Designing a minibinder against a Flavobacteriaceae ATPase

A tyrosine with phenylalanines for neighbours marks the site studied here, on a predicted ATPase from Flavobacteriaceae (the sequence may be just one domain). The binder has 63 residues and meets the target through two helices and the loop between them. All structures and effects on binding described here are computed, and none was measured in a laboratory.

Target sequence: MNHKKIVITGGPSTGKTSVIQQLEQQGFHCMEEVVRKMTADKLFEEDSEAFATNPIISVSDPLQFNLNLLEQRIAQYRSAAESKEKIVFFDRGVPDIMGYMQCFGQPYGELFERAGKEIRYDLVFLMPPWQEIHTVDTERFENFEESIQIDACLAKVYRNFGYDPVSVPKIGVADRVDFILDWINKI

Starting binder: MSKKSKKEKEMIEKIKKLKKNADYQIFEMTQDVEDPEKKKKIEKKLKKKLDKEIKKVIKEFKQ

Predicted starting complex, target first:
Amino acid sequence: MNHKKIVITGGPSTGKTSVIQQLEQQGFHCMEEVVRKMTADKLFEEDSEAFATNPIISVSDPLQFNLNLLEQRIAQYRSAAESKEKIVFFDRGVPDIMGYMQCFGQPYGELFERAGKEIRYDLVFLMPPWQEIHTVDTERFENFEESIQIDACLAKVYRNFGYDPVSVPKIGVADRVDFILDWINKI
Amino acid sequence: MSKKSKKEKEMIEKIKKLKKNADYQIFEMTQDVEDPEKKKKIEKKLKKKLDKEIKKVIKEFKQ
Repeated sequence: MNHKKIVITGGPSTGKTSVIQQLEQQGFHCMEEVVRKMTADKLFEEDSEAFATNPIISVSDPLQFNLNLLEQRIAQYRSAAESKEKIVFFDRGVPDIMGYMQCFGQPYGELFERAGKEIRYDLVFLMPPWQEIHTVDTERFENFEESIQIDACLAKVYRNFGYDPVSVPKIGVADRVDFILDWINKI
Repeated sequence: MSKKSKKEKEMIEKIKKLKKNADYQIFEMTQDVEDPEKKKKIEKKLKKKLDKEIKKVIKEFKQ
């Protein structure tokens, strides 16, 4: 049976995590965000030797960091292919890597381009930056203009890889989930 | 420009690149983290790793 592979992406201050949590609470299969999974274990305990030797954390080699992300998201995609669920949600996708690389002036070559073309999702939802959510923690984090720039980078990169990202309305979490599910039923 | 001045300029550029990459990695690793204390821990560890790499560059400059 061919299941639908749905990406939910967006920058900071978009409410993405709440939507993913609501989908999980409703019983949908959601693949965990790769970077959050990597940072959730004891690698970040205060005295962890694993942190010092972790190849994902390579300040001196930005290409190595992005190659590790790519490997993990490809593995996530392939793992989801074993699911028997009709719908599998991804918390970010492979093209997110290239979108952030472009946004931060990190060039990428053919390996990333090829991966973005070979990995195929069925539908992409883009959570727009949302000013009311953003104002909660402006003192410590990027300003709202950075959130707008990230949104543009994500929209552009997904279009470059053949998608037409669907912008999710700035409405309550339950209504956002309904919007997403209604859209999926149309395909 | 002296050989020492050219070497010093190269060191500064290497350090700039390390800082830029650390900023990128901090953003990537914290953008989806909701807990402010966990964000601080990740930032602290990455900055500590950055400091260690900067020391290596300075040591190479002295050779």

Mutations are always in the binder. Each variant is built on, and compared with, the best design so far, called the reference.

1. Q: What happens with Lys20 to Asn in the first helix and Asp32 to Tyr in the loop? A: The variant is predicted to bind more weakly, and its placement on the target is uncertain. In the reference, Lys20 only grazes target Phe104, whereas Asp32 forms salt bridges with target Lys16 and Arg92. Neutral tyrosine cannot replace that charge pairing, which makes it the likelier cause. Neither mutation is kept.

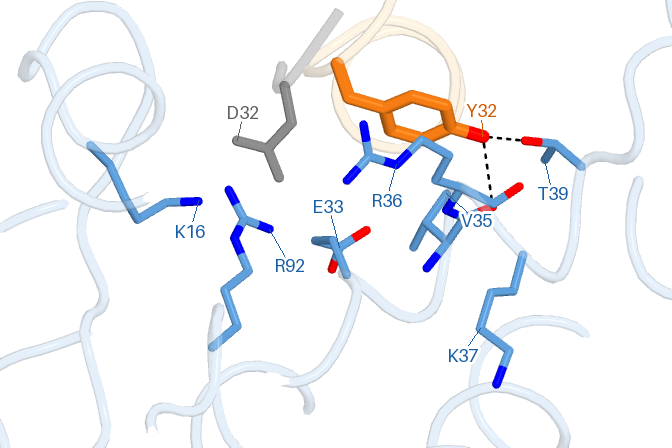
Asp32 to Tyr near target Lys16, Glu33 and Arg92, with the old side chain gray, the new one orange and target residues blue. Throughout, dashed lines are the polar contacts of just the one model drawn; the text goes by what most predictions agree on, which may be fewer bonds.

2. Q: What about Glu34 to Lys in the loop, with Lys45 to Arg in the second helix? A: Predicted affinity is essentially unchanged. Residue 34 rests against target Thr17 with either charge. Arg45, like the lysine, lies along target Phe44 and Phe51 and hydrogen-bonds to the nearby backbone, so one long, positive side chain seems to do the other's job. The reference stays.

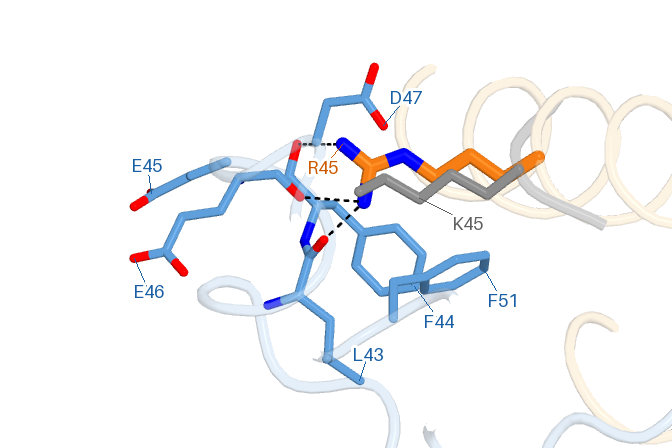
Lys45 to Arg beside target Phe44, Glu46 and Phe51.

3. Q: How do Tyr24 to Phe and Gln31 to Ala, both in the first helix, affect binding? A: They are predicted to improve it, and the variant becomes the reference. Without the hydroxyl, residue 24 loses its hydrogen bond to target Asn66, but the ring stays against target Tyr100 and Phe104 and now meets Pro62, Met101 and Gln106. Ala31 gives up glutamine's hydrogen bonds to target Arg92 and Tyr100. A better seat for the ring may outweigh these losses, though the two effects cannot be separated.

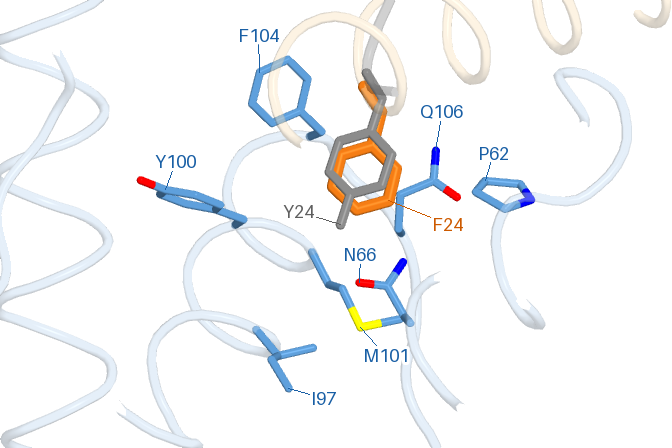
Tyr24 to Phe among target Pro62, Asn66, Tyr100 and Phe104.

4. Q: What follows from Asn21 to Thr in the first helix and Lys38 to Phe in the second? A: The variant is predicted to bind about as well as the reference, which stays. Thr21 trades hydrogen bonds with target Gln106 and the Ser60 backbone for contact with Val59, while still touching Pro62. Phe38 lies against target Thr39, Asp41 and Phe44, where lysine hardly reached the surface. The gains and losses may cancel, or may each be small.

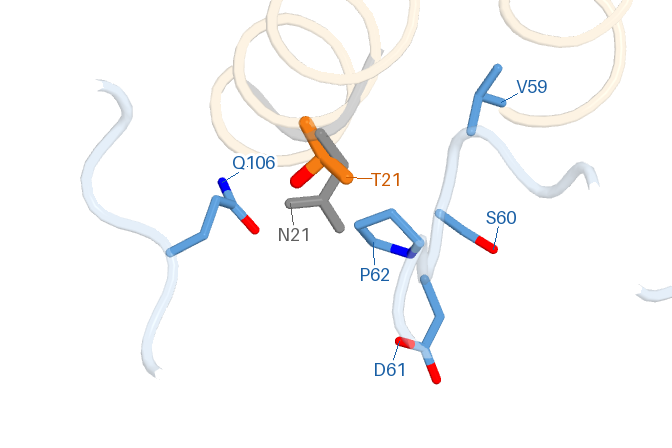
Asn21 to Thr near target Val59, Ser60, Pro62 and Gln106.

5. Q: What do Glu28 to Lys and Met29 to Gln do in the first helix? A: Predicted affinity falls sharply, and no reliable bound arrangement emerges. In the reference, Glu28 touches target Phe65 and hydrogen-bonds to Asn66, while Met29 sits against target Thr39, Ile57 and Phe65. A positive charge and a polar amide probably suit this largely nonpolar patch poorly. Both are discarded.

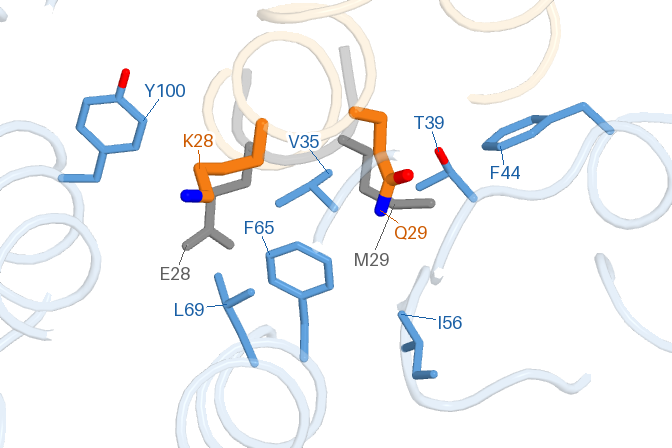
Glu28 to Lys and Met29 to Gln near target Val35, Thr39 and Phe65.

6. Q: How does the binder fare with Glu34 to Thr in the loop and Lys38 to Tyr in the second helix? A: Predicted binding holds steady. The shorter Thr34 loses the hydrogen bond to target Thr17, while Tyr38 leans on target Thr39 and bonds to its backbone. Neither aromatic residue tried at 38 has brought a net gain, suggesting that this position matters little. The reference stands.

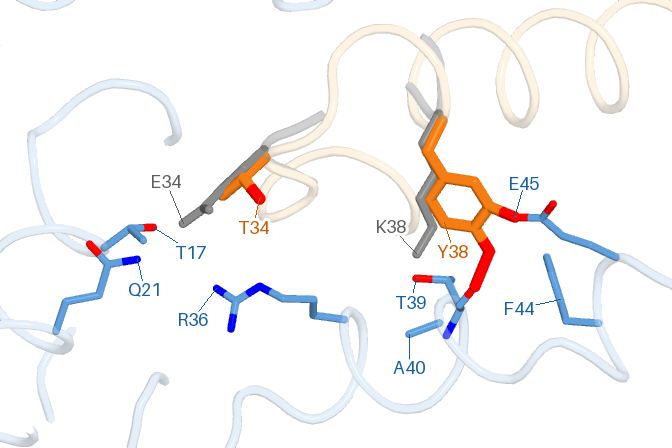
Glu34 to Thr and Lys38 to Tyr near target Thr17 and Thr39.

7. Q: What is the effect of Phe24 to Tyr in the first helix and Lys45 to Pro in the second? A: The pair is predicted to impair binding and is dropped. Tyr24 keeps much the same neighbours and regains its hydrogen bond to target Asn66, but binder Glu28 loses its own bond to that residue. Pro45 still touches target Phe51. Proline lacks the backbone NH that a helix needs, so it may be responsible, though the restored hydroxyl could contribute.

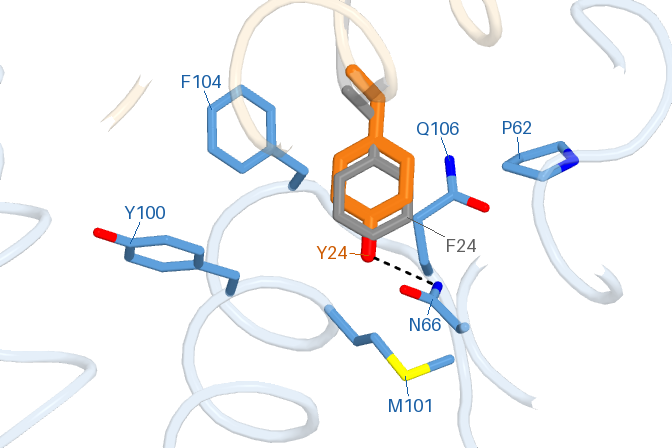
Phe24 to Tyr beside target Asn66, Tyr100 and Phe104.

8. Q: What comes of Ala22 to Asp and Glu28 to Arg in the first helix? A: This variant is predicted to bind more weakly and is set aside. Ala22 sits against target Val59, whereas Asp22 scarcely reaches it. Arg28 keeps the contacts with target Phe65 and Asn66 and adds Tyr100, so the cost may lie in placing charged groups beside nonpolar surface. Both variants with a positive residue 28 have lost ground, but each carried another mutation.

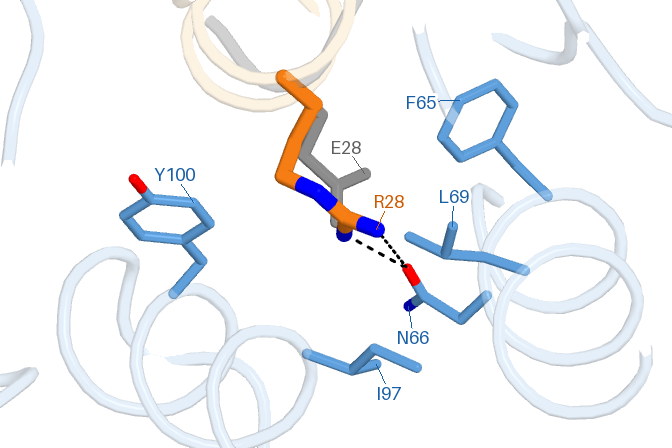
Glu28 to Arg near target Phe65, Asn66 and Tyr100.

9. Q: What happens with Phe27 to Thr in the first helix and Lys39 to Arg in the second? A: Predicted affinity rises, and both are carried forward. Thr27 retains target Phe104 but lets go of Pro12, Tyr100 and Ile150. Lys39 had no lasting contact, whereas Arg39 forms a salt bridge with target Asp137, hydrogen-bonds to the Thr138 backbone and lies along Arg140 despite their like charges. This new hold on a target loop plausibly outweighs the lost ring, although the smaller threonine might itself ease the fit.

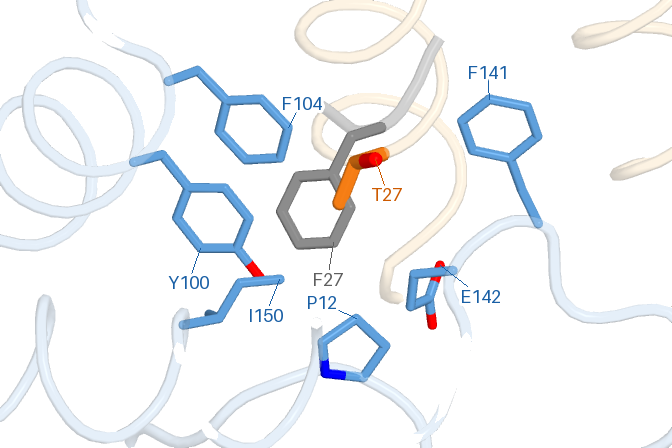
Phe27 to Thr among target Pro12, Tyr100, Phe104 and Ile150.

10. Q: What about Asp23 to Lys and Gln25 to Phe, both in the first helix? A: The binder is predicted to bind more tightly, and this becomes the reference. Asp23 touched target Phe141; Lys23 also reaches Phe104 and forms a salt bridge with Glu146. Phe25 gives up a hydrogen bond to the target's Ser58 backbone but spreads across Ile57, Ser58, Val59, Pro62 and Phe65. Matching a charge and covering nonpolar surface could both help.

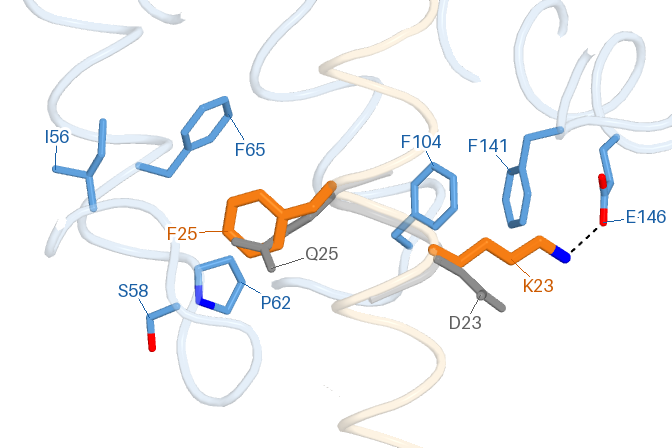
Asp23 to Lys and Gln25 to Phe near target Pro62, Phe65, Phe141 and Glu146.

11. Q: How do Ile26 to Arg and Met29 to Tyr in the first helix turn out? A: They are predicted to impair binding, so the reference stays. Arg26 loses isoleucine's contact with target Phe141 and only brushes Glu146. Tyr29 keeps methionine's partners, target Phe44, Ile57 and Phe65, and adds Val35 and Thr39. Touching more is not necessarily fitting better, and a rigid ring may sit less comfortably here than flexible methionine.

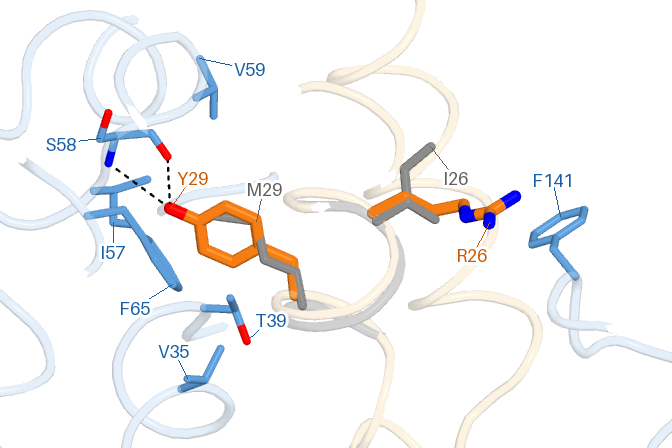
Ile26 to Arg and Met29 to Tyr near target Val35, Ile57, Phe65 and Phe141.

12. Q: What do Asn21 to Glu and Lys23 to Thr do in the first helix? A: Predicted affinity falls steeply, and both are discarded. Glu21 loses asparagine's hydrogen bond to the target's Val59 backbone and only skims that loop. Thr23 still touches target Phe141 but loses Phe104 and the Glu146 salt bridge. Glutamate cannot donate a hydrogen bond and brings negative charge near target Asp61, so damage at both positions is plausible.

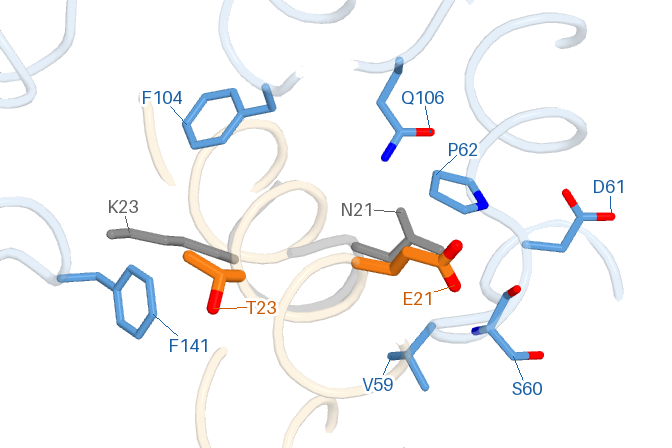
Asn21 to Glu and Lys23 to Thr near target Val59, Asp61, Phe104 and Phe141.

13. Q: What follows from Glu28 to Val in the first helix and Glu34 to Gln in the loop? A: Binding is predicted to improve, making this the reference. Val28 keeps target Phe65 and Tyr100 and adds Val35, while Gln34 holds the same hydrogen bond to target Thr17 as glutamate did. Since earlier changes at 34 made little difference, the likelier explanation is that valine removes a charge from a nonpolar patch.

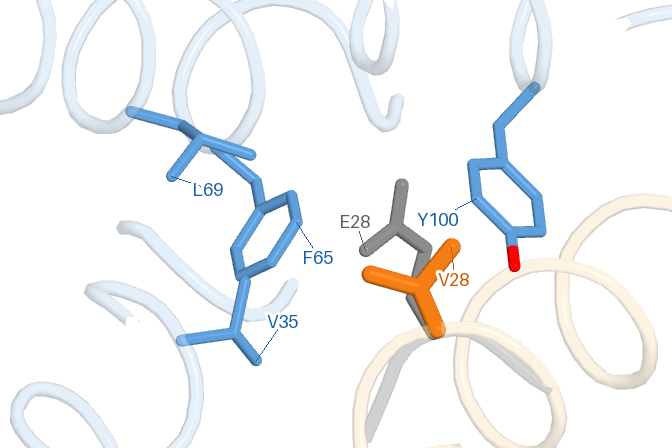
Glu28 to Val among target Val35, Phe65 and Tyr100.

14. Q: What is the effect of Gln34 to Arg in the loop and Glu43 to His in the second helix? A: There is no clear change in predicted affinity, and neither is adopted. Arg34 touches target Thr17 and Gln21, but loses the hydrogen bond and approaches the like charge of target Arg36. His43 rests on target Phe141 just as glutamate did. Position 34 again looks tolerant.

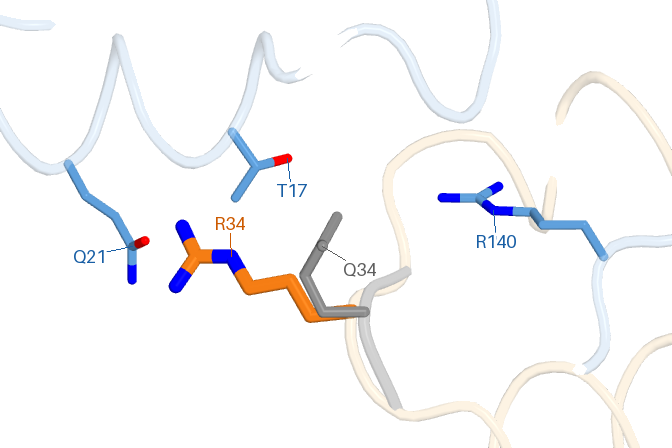
Gln34 to Arg near target Thr17 and Gln21.

15. Q: How does the binder fare with Lys17 to Leu and Asn21 to Asp in the first helix? A: It is predicted to bind more weakly, so the reference stays. Leu17 loses lysine's hydrogen bond to the target's Gly105 backbone. Asp21 keeps target Pro62 but neither touches nor bonds to Val59. Neutral threonine was tolerated at 21 while both acidic residues came with losses, which points to negative charge as a problem, though neither was tested alone.

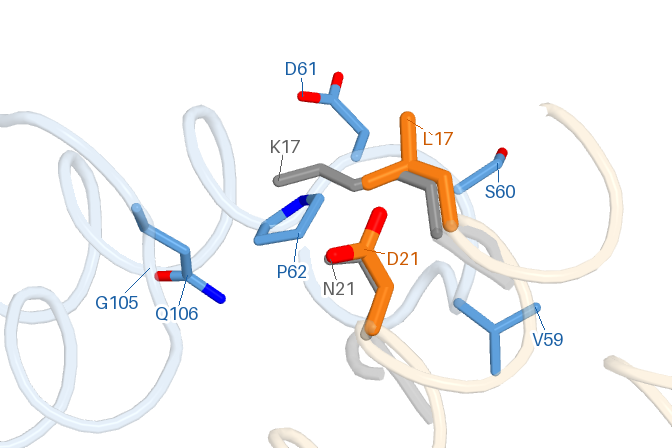
Lys17 to Leu and Asn21 to Asp near target Val59, Pro62 and Gly105.

16. Q: What comes of Ile26 to Arg in the first helix with Lys48 to Arg in the second? A: Predicted binding stays level, and the reference is retained. This time Arg26 rests against target Phe141, as isoleucine does, and residue 48 has no lasting contact in either form. That casts suspicion on Tyr29 in variant 11, although the reference has changed since then.

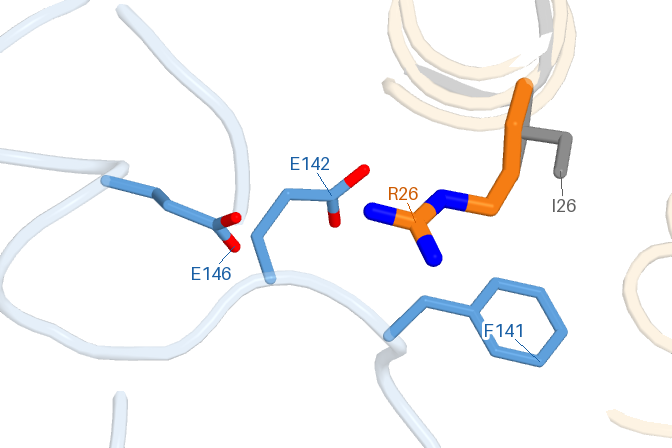
Ile26 to Arg near target Phe141, Glu142 and Glu146.

17. Q: What happens with Leu18 to Ile in the first helix and Lys52 to Arg in the second? A: The variant is predicted to bind much as the reference does, and is not adopted. Ile18 covers target Val59 and Ser60 just as leucine did, and Arg52 only grazes target Ala52, where lysine made no lasting contact. Both swaps preserve the side chain's chemistry, which fits the result.

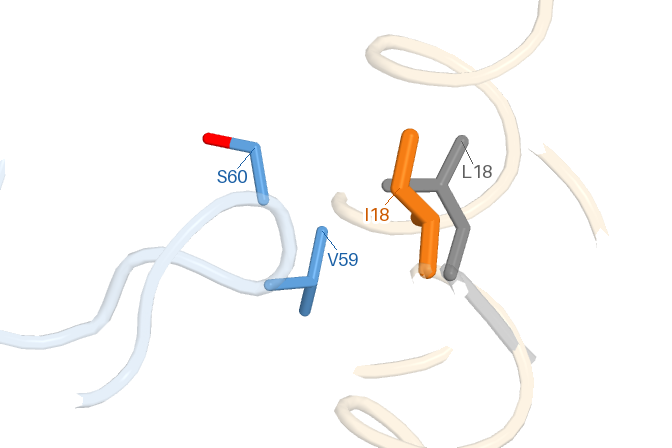
Leu18 to Ile beside target Val59 and Ser60.

The best design is variant 13, which is predicted to bind far more tightly than the starting binder, with a confidently modelled interface. It carries Asp23 to Lys, Tyr24 to Phe, Gln25 to Phe, Phe27 to Thr, Glu28 to Val, Gln31 to Ala, Glu34 to Gln and Lys39 to Arg.

Final binder: MSKKSKKEKEMIEKIKKLKKNAKFFITVMTADVQDPEKRKKIEKKLKKKLDKEIKKVIKEFKQ

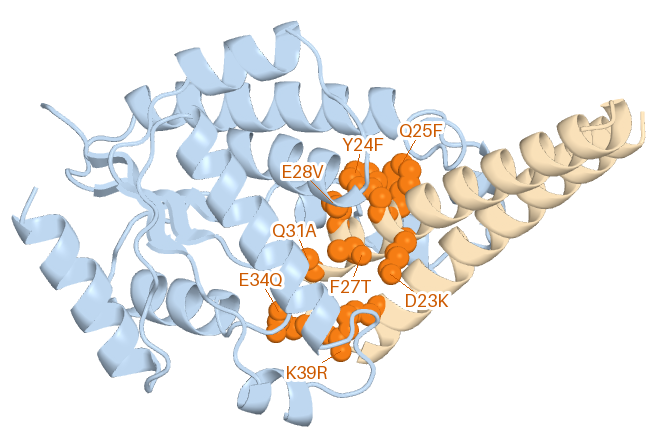
The final complex, with the target pale blue, the binder pale orange and side chains that differ from the start as orange spheres.

What does this target want from a binder? Because mutations came in pairs, the role of any one is an inference. The predictions favor a nonpolar centre on the first helix: Phe24 against target Tyr100 and Phe104, Phe25 across the target's Ile57 to Pro62 loop and Phe65, and Val28 and Met29 beside target Val35. Small residues serve at binder positions 27 and 31.

Around that centre, they favor matched charges: binder Lys23 with target Glu146, binder Asp32 with target Lys16 and Arg92, and binder Arg39 with target Asp137. Binder position 21 suits a neutral polar side chain, while 26, 34 and 38 appear tolerant.

The changes to avoid, going by the predictions, are acidic residues at binder positions 21 and 22, positive ones at 28, glutamine or tyrosine at 29, proline in the second helix, and loss of the salt bridges at 23 and 32.